Minibinder substitutions against a Clostridium GNAT-family acetyltransferase

The site on this Clostridium GNAT-family acetyltransferase poses a problem of mixed chemistry. Its helices and strands set isoleucine, leucine, tyrosine and histidine among side chains of both charges, so a binder has to cover nonpolar surface while leaving nearby polar groups with partners or access to water. All structures and binding effects described here come from computation, and none has been measured.

Target sequence: MRNIRILYVCTEDEIKKVEDIATNVWNEHYISIIEKEQIEYMVSKFQSRDAIKRQIKNDGYKYCILNFKGSNVGYIAFKKEGNQIYLSKLYVEKEYRNNGIAEIAIKHLLHICDRDGLEKIWLNVNKKNCKSIEIYEKMGFVKTAEKVTNIGSGYIMDDYIMEKAV

Starting minibinder, 77 residues: QEYPSEDYDEQFQLVQEILGFLDMSLLKSVLKYFKKFSPEEQEEAIKELEEQIKERGLNSEDVKKALKELKKIRKKQ

Modelled complex:
């Protein structure tokens, strides 16, 4: 049995598990990057059980729980888009970071790319999220563009676009 | 860029990909990749898929068809 497993979310109970992880991880991850009110807005609007279900059912997203030694410690969301993968979410609980979990999640996406002939993985990351940017750069992602997104209610996200060619 | 290869379970993750395709039109590449597994690895993947179907209640017709195709490939080897 491997220490790190990526479990594809298929059931309502599993969507609920993602919702619980997202609530905890988003509040910890973004507290120093965006205001608390914005975090609460985004979790409610984009990472609720109903929002996740719609993303899976209607928008072509795959959600996976990241399991480390039997514990659900994070999640990933991604979508195939023609010849590329959009990496929408990759979060690991604080106390489980630096165990290679994010790296294995990216390796899984690279494996899909190699097998299916896809050209790259791309993502957006908040410009102030210096730790995540460093991690992605170490994995071979490069900044290729910038994007400002209006996410409703007067909130914005100011991001780098980062890409890893396959 | 190297990843810890001993922590990536190809057979388990292939099974997860099969389960994660809710509308199961199995991709040609997934079955082609399964053919590259050793007979022992193929048997391990089939047992894992059967176990996941039972434990999680994932018994759709698409999942049943996927399981049948894997067993057909295994039998031909």
């Amino acid at each position: 049995m491997r220490n790190i497993r990526i479990l594809y979310v298929c059931t309502e109970d599993e969507i609920k598990k993602v919702e619980d992880i997202a609530t905890n991880v988003w509040n910890e991850h973004y507290i120093s990057i965006i205001e608390k009110e914005q975090i609460e807005y985004m979790v409610s609007k984009f990472q609720s059980r109903d929002a996740i279900k719609r993303q899976i059912k209607n928008d072509g997203y795959k959600y996976c729980i990241l399991n480390f030694k039997g514990s659900n410690v994070g999640y990933i969301a991604f979508k195939k888009e023609g010849n590329q993968i959009y990496l929408s979410k990759l979060y690991v609980e604080k106390e489980y970071r630096n165990n290679g979990i994010a790296e294995i999640a990216i390796k899984h996406l690279l494996h899909i790319c190699d097998r299916d002939g896809l050209e790259k993985i791309w993502l957006n990351v908040n410009k102030k999220n210096c730790k995540s940017i460093e991690i992605y750069e170490k994995m071979g992602f490069v900044k290729t563009a910038e994007k400002v997104t209006n996410i409703g209610s007067g909130y914005i996200m100011d991001d780098y676009i980062m890409e890893k060619a396959v | 860029q190297e990843y810890p290869s001993e922590d990536y379970d190809e057979q388990f993750q292939l099974v997860q990909e099969i389960l994660g395709f809710l509308d199961m039109s199995l991709l040609k590449s997934v079955l082609k990749y399964f053919k590259k597994f050793s007979p022992e690895e193929q048997e391990e993947a089939i047992k894992e898929l059967e176990e996941q179907i039972k434990e999680r209640g994932l018994n759709s017709e698409d999942v049943k068809k996927a399981l049948k195709e894997l067993k057909k490939i295994r039998k031909k080897q």

Each mutant is made from, and compared with, the baseline, meaning the best design so far. Substitutions are always in the binder, and target residues are marked as such.

1. L26E gives a better predicted binder. L26, in helix 2, has no consistent partner, whereas the glutamate forms salt bridges with target K62, K80 and R115. Pairing with this basic cluster probably outweighs the cost of lying near target D116, another acid. Binder L22 and V30 also come against target K62 and R115, respectively. L26E is carried forward.

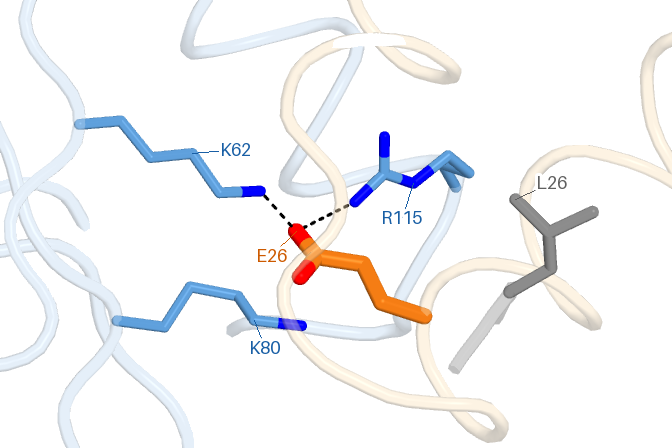
L26E near target K62, K80 and R115, with the old binder laid onto the new pose, the old side chain gray, the new one orange and target residues blue. Dashes in these pictures mark polar contacts in a single prediction; the discussion ignores those that don't recur across predictions.

2. F21M/L22N/R56K/V63L is a better predicted binder and becomes the baseline. In helix 3, K56 keeps the salt bridge to target E14 but exchanges arginine's hydrogen bond to the target Y8 backbone for contact with target C10. Loop position 21 still only grazes target K62, N22 has lighter contact with target G60 and K62 than leucine does, and position 63 stays off the interface. Binder G20 gains a backbone hydrogen bond to target K62, while E26 loses target K80. These exchanges do not clearly explain the gain or single out a substitution.

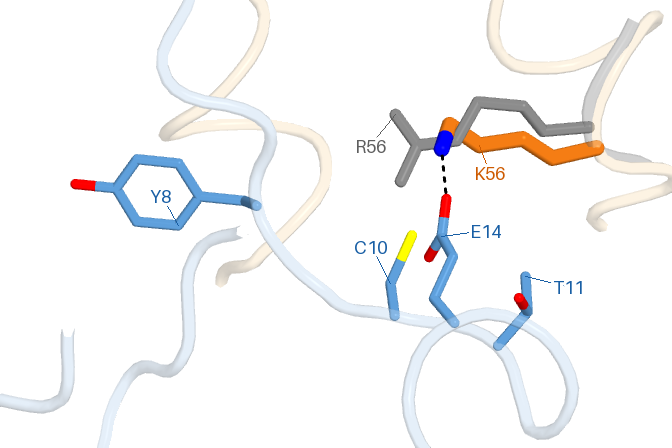
R56K beside target Y8, C10, T11 and E14.

3. With Q1S/P4L/S5P, the design is a better predicted binder. These N-terminal loop positions go from a glancing contact with target K107 to lying along the target helix: S1 hydrogen-bonds to target H111, L4 rests against the same ring, and P5 meets target I104. Binder Y3 gains target H111, D114 and V166, although binder Y8 loses some packing. Added nonpolar coverage is a plausible reason, and all three substitutions join the baseline.

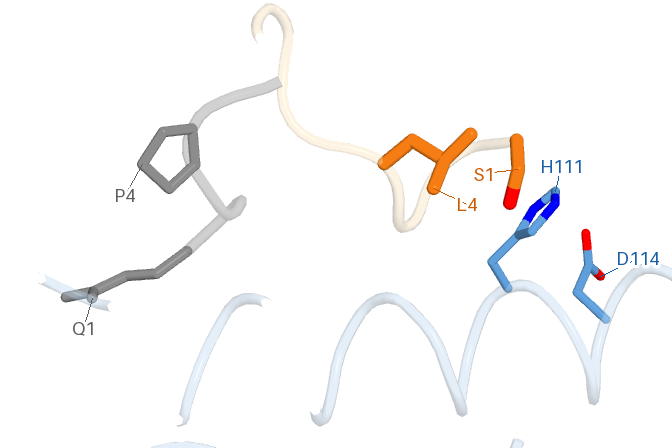
Q1S and P4L near target H111 and D114, with the old binder laid onto the new pose.

4. D9N/E17R/N22S/K56A is a much poorer predicted binder. It cannot be placed reliably on the target, so its new contacts are unknown. In the baseline, D9 pairs with target R2 and R5, E17 with target R115, and K56 with target E14. Neutralizing or reversing all these charges probably spoils the electrostatic match, though their shares cannot be separated.

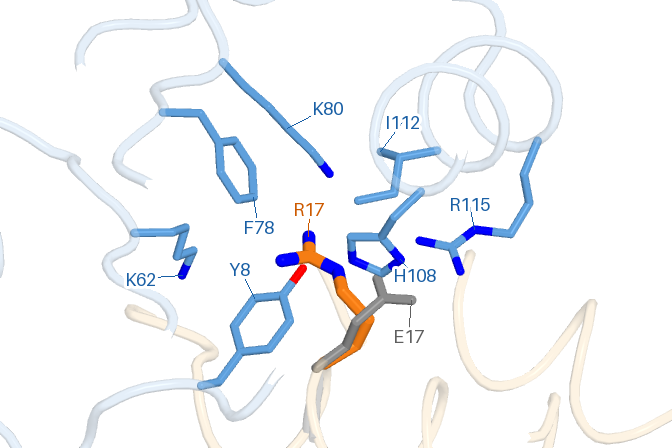
E17R laid onto the earlier design's pose, among target Y8, K62, K80, H108, I112 and R115.

5. V30E leaves predicted binding about the same and is not kept. In helix 2, a valine that only brushes target R115 becomes a glutamate that forms a salt bridge with it. That arginine already pairs with binder E17, so another acid may add little. Meanwhile, binder D9 loses its bridge to target R2.

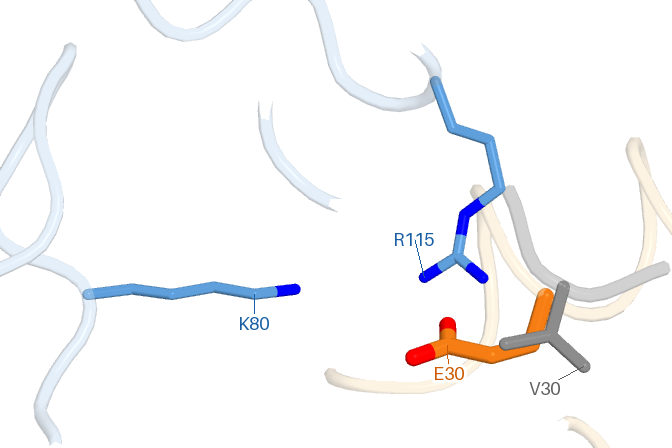
V30E with target K80 and R115.

6. E17L makes a poorer predicted binder. From helix 1, leucine lies against target Y8, H108 and I112 just as glutamate does, but it cannot form the salt bridge to target R115. Binder S1 also loses its packing against target H111. Because the local packing partners survive, this single substitution suggests that the charge at position 17 matters.

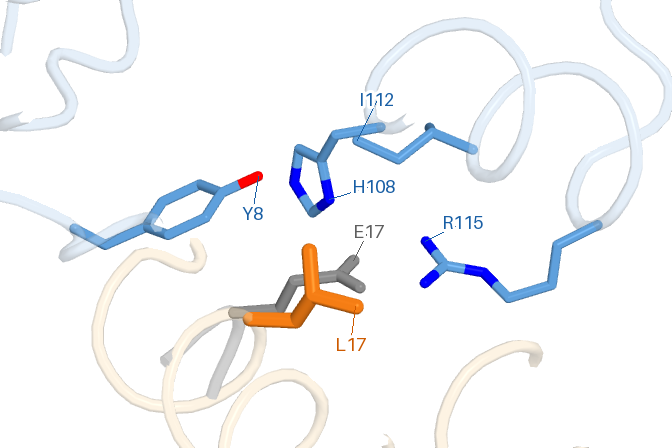
E17L among target Y8, H108, I112 and R115.

7. The Q13K mutant is a poorer predicted binder. Q13, in helix 1, sits against target I6 and hydrogen-bonds to its backbone; lysine bonds to target H111 instead, and binder S1 and Y3 lose their packing there. An amide seems to suit the strand backbone better, and renewed bridges from binder E26 to target K80 and R115 do not compensate.

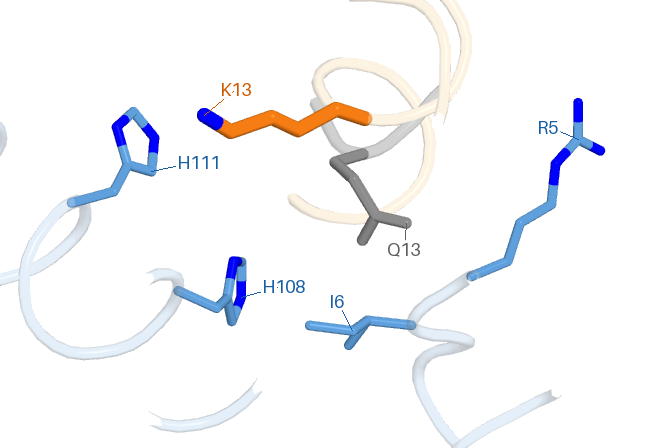
Q13K with target R5, I6, H108 and H111.

8. Y3F/P5Q/E17F/S29H yields a poorer predicted binder. F3 has none of tyrosine's lasting contacts, and Q5 leaves target I104 to skim target K107. F17 touches target R115 without a salt bridge, while H29 trades serine's hydrogen bond to target D116 for one to the target R115 backbone. The lost charge pair and the loosened N-terminal loop may both contribute.

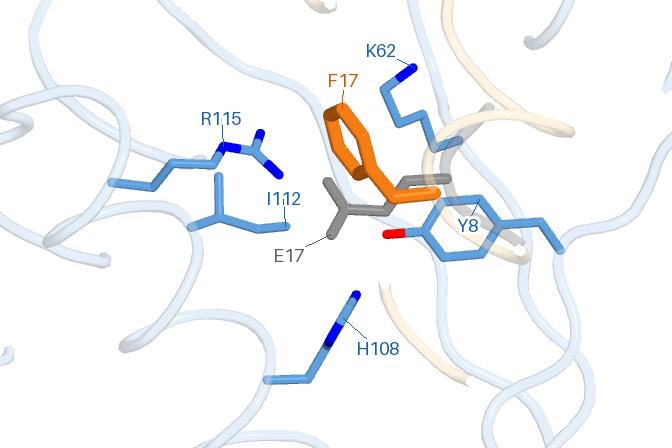
E17F among target Y8, K62, H108, I112 and R115.

9. S1Q/D7E/N22A is about as good a predicted binder as the baseline, which stays in place. Q1 gives up the hydrogen bond to target H111, and binder Y3 loses much of its packing. However, position 7 moves from the fringe of target R2 and N3 onto target I104, and binder P5 gains target K107. Position 22 remains peripheral. Gains and losses along the loop appear to cancel.

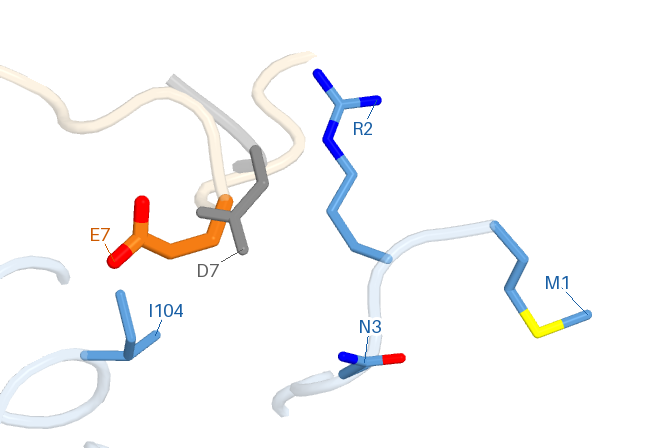
D7E near target M1, R2, N3 and I104.

10. Y3Q/D9E/E26W produces a much poorer predicted binder, with no dependable bound arrangement to inspect. The substitutions remove the ring lying against target L110, H111, D114 and V166, lengthen the acid paired with target R2 and R5, and replace the partner of target K62 with a bulky neutral group. Losing E26 plausibly contributes, given mutant 1, but is not isolated here.

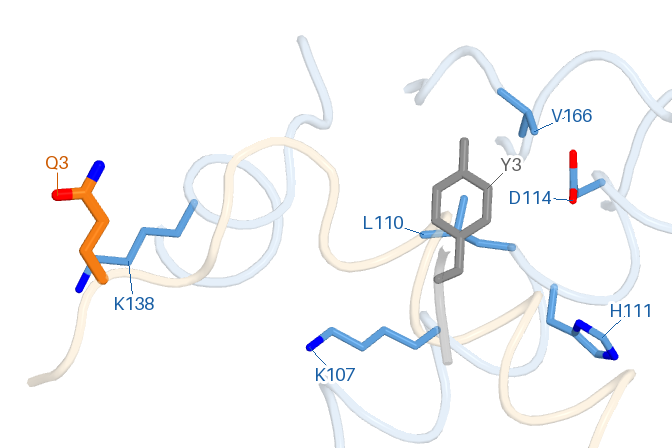
Y3Q laid onto the earlier design's pose, near target K107, L110, H111, D114 and V166.

11. After Y3H, predicted binding is essentially unchanged, and tyrosine stays. Histidine only grazes target K107, giving up tyrosine's contacts with target L110, H111, D114 and V166. No compensating contact appears, which suggests that this packing contributes less than its extent implies.

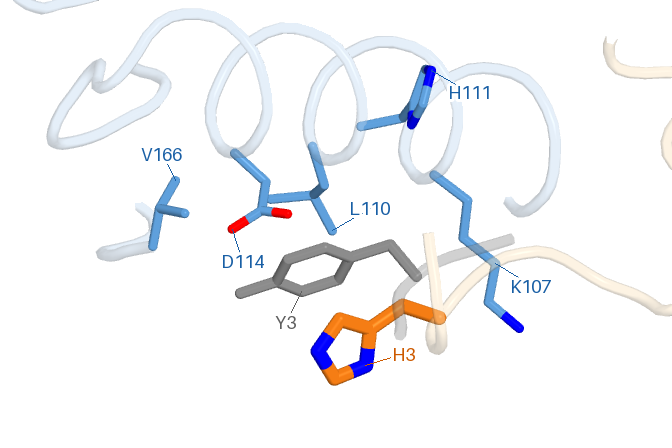
Y3H with target K107, L110, H111, D114 and V166.

12. L4M/D9M/L14I/N22R is a poorer predicted binder. Position 4 shifts from target H111 to target K107 and H108, and M9 offers nothing in place of aspartate's bridges to target R2 and R5. Binder Y8 also loses its hydrogen bond to target H108. Positions 14 and 22 have little contact before or after, so the changes in the N-terminal loop are the likelier cause.

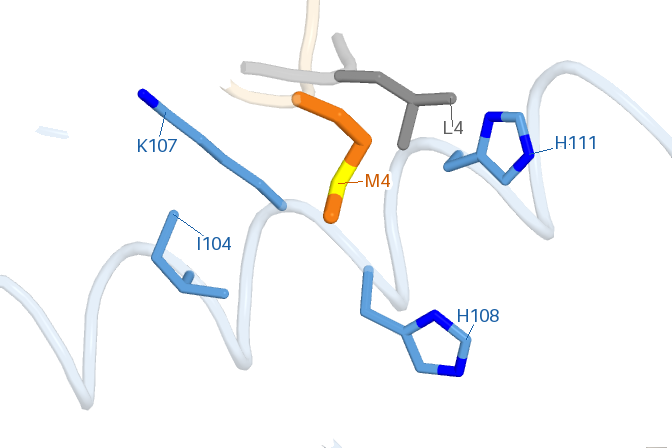
L4M beside target I104, K107, H108 and H111.

13. Combining S1G/E17F/E26M gives a poorer predicted binder. G1 loses the hydrogen bond to target H111. F17 lies against target Y8, I112 and R115, and M26 against target K80 and D116, but the salt bridges to target R115 and K62 are gone. As in mutant 6, nonpolar contact seems an inadequate replacement for charge pairing.

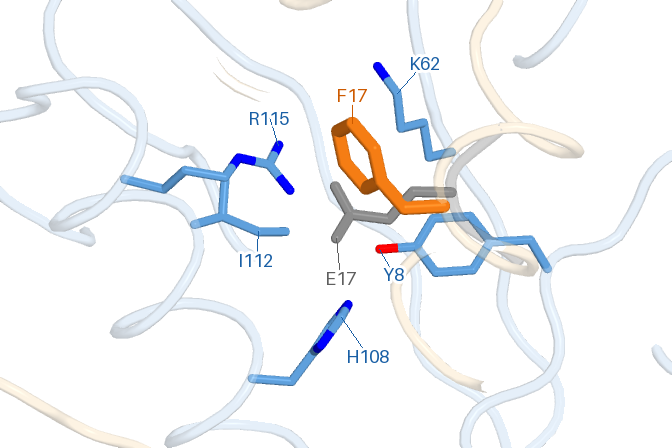
E17F with target Y8, K62, H108, I112 and R115.

14. D7S/E17R/E26R is a much poorer predicted binder. S7 remains at the edge of the interface. Both arginines pair with target D116, but they forfeit the glutamates' bridges to target R115 and K62 and lie near the positive target K80. Binder D9 also loses its bridge to target R2. Charge reversal against a mostly basic patch probably costs far more than the new pairs return.

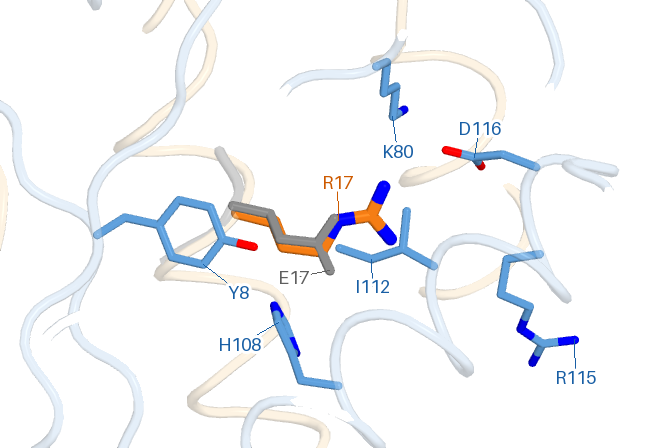
E17R among target Y8, K80, H108, I112, R115 and D116.

15. With S1Q/L4P/G20A, the design is a poorer predicted binder. A20, in helix 1, keeps the backbone hydrogen bond to target K62 and adds contact with target Y8. Positions 1 and 4, back to their starting residues, let go of target H111, and binder D9 loses its bridge to target R2. Since S1Q is tolerated in mutant 9, L4P is a reasonable suspect, although a cost from G20A is not excluded.

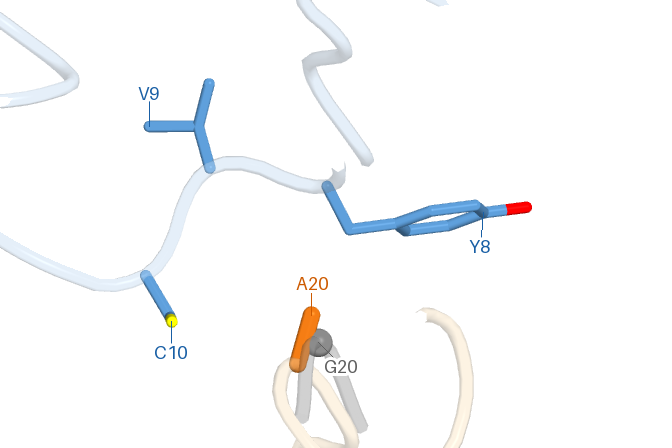
G20A beside target Y8, V9 and C10.

16. L4I/D9I/S29T/Y33H makes a much poorer predicted binder. I4 loses target H111, and I9 loses the bridges to target R2 and R5. In helix 2, T29 preserves the hydrogen bond to target D116, but H33 only skims target H111, where tyrosine covers both target H111 and R115. Weakening the loop and helix contacts together may explain the size of the loss.

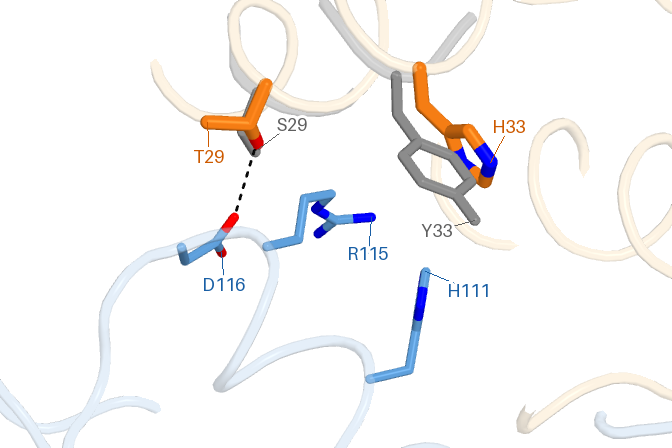
S29T and Y33H near target H111, R115 and D116.

The best design overall is mutant 3, which carries Q1S/P4L/S5P/F21M/L22N/L26E/R56K/V63L. It is a much better predicted binder than the starting design, and its interface is modelled with confidence.

Final sequence: SEYLPEDYDEQFQLVQEILGMNDMSELKSVLKYFKKFSPEEQEEAIKELEEQIKEKGLNSEDLKKALKELKKIRKKQ

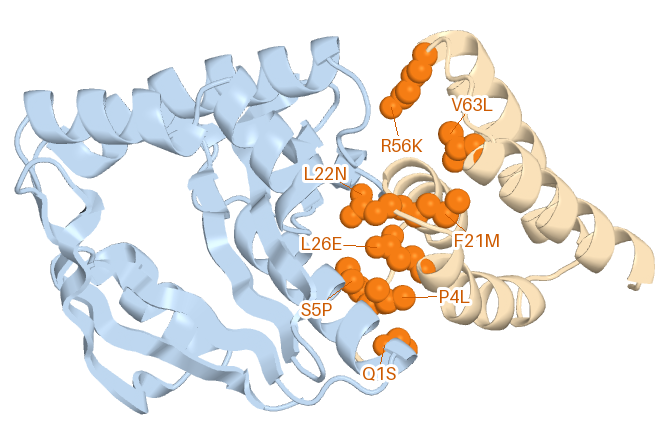
The whole final complex, with the target pale blue, the binder pale orange and side chains that differ from the start as orange spheres.

The predictions favor a binder that meets this target's basic residues with acids: E17 against target R115, E26 against target K62, and D9 against target R2 and R5. Single substitutions support glutamate at positions 17 and 26, whereas D9 changes only alongside other residues. They also favor glutamine over lysine at position 13, where the amide bonds to the target I6 backbone.

Around these, the favored design lays its N-terminal loop along the target helix, with nonpolar L4 and P5 against target H111 and I104. It places aromatic Y33 against target H111 and R115, a hydroxyl at position 29 by target D116, and a positive side chain at position 56 by target E14; these preferences rest on combined substitutions and modelled contacts. Binder F12 and Q16 lie along the target strand and binder Y8 hydrogen-bonds to target H108, but none is tested. Position 3 tolerates histidine, and positions 1, 7, 22 and 30 accept some change.

The predictions disfavor replacing the interface acids with nonpolar residues and, especially, putting positive charge at positions 17 and 26. An extra salt bridge or a broader contact is not by itself expected to strengthen binding, least of all when it displaces an existing polar pair.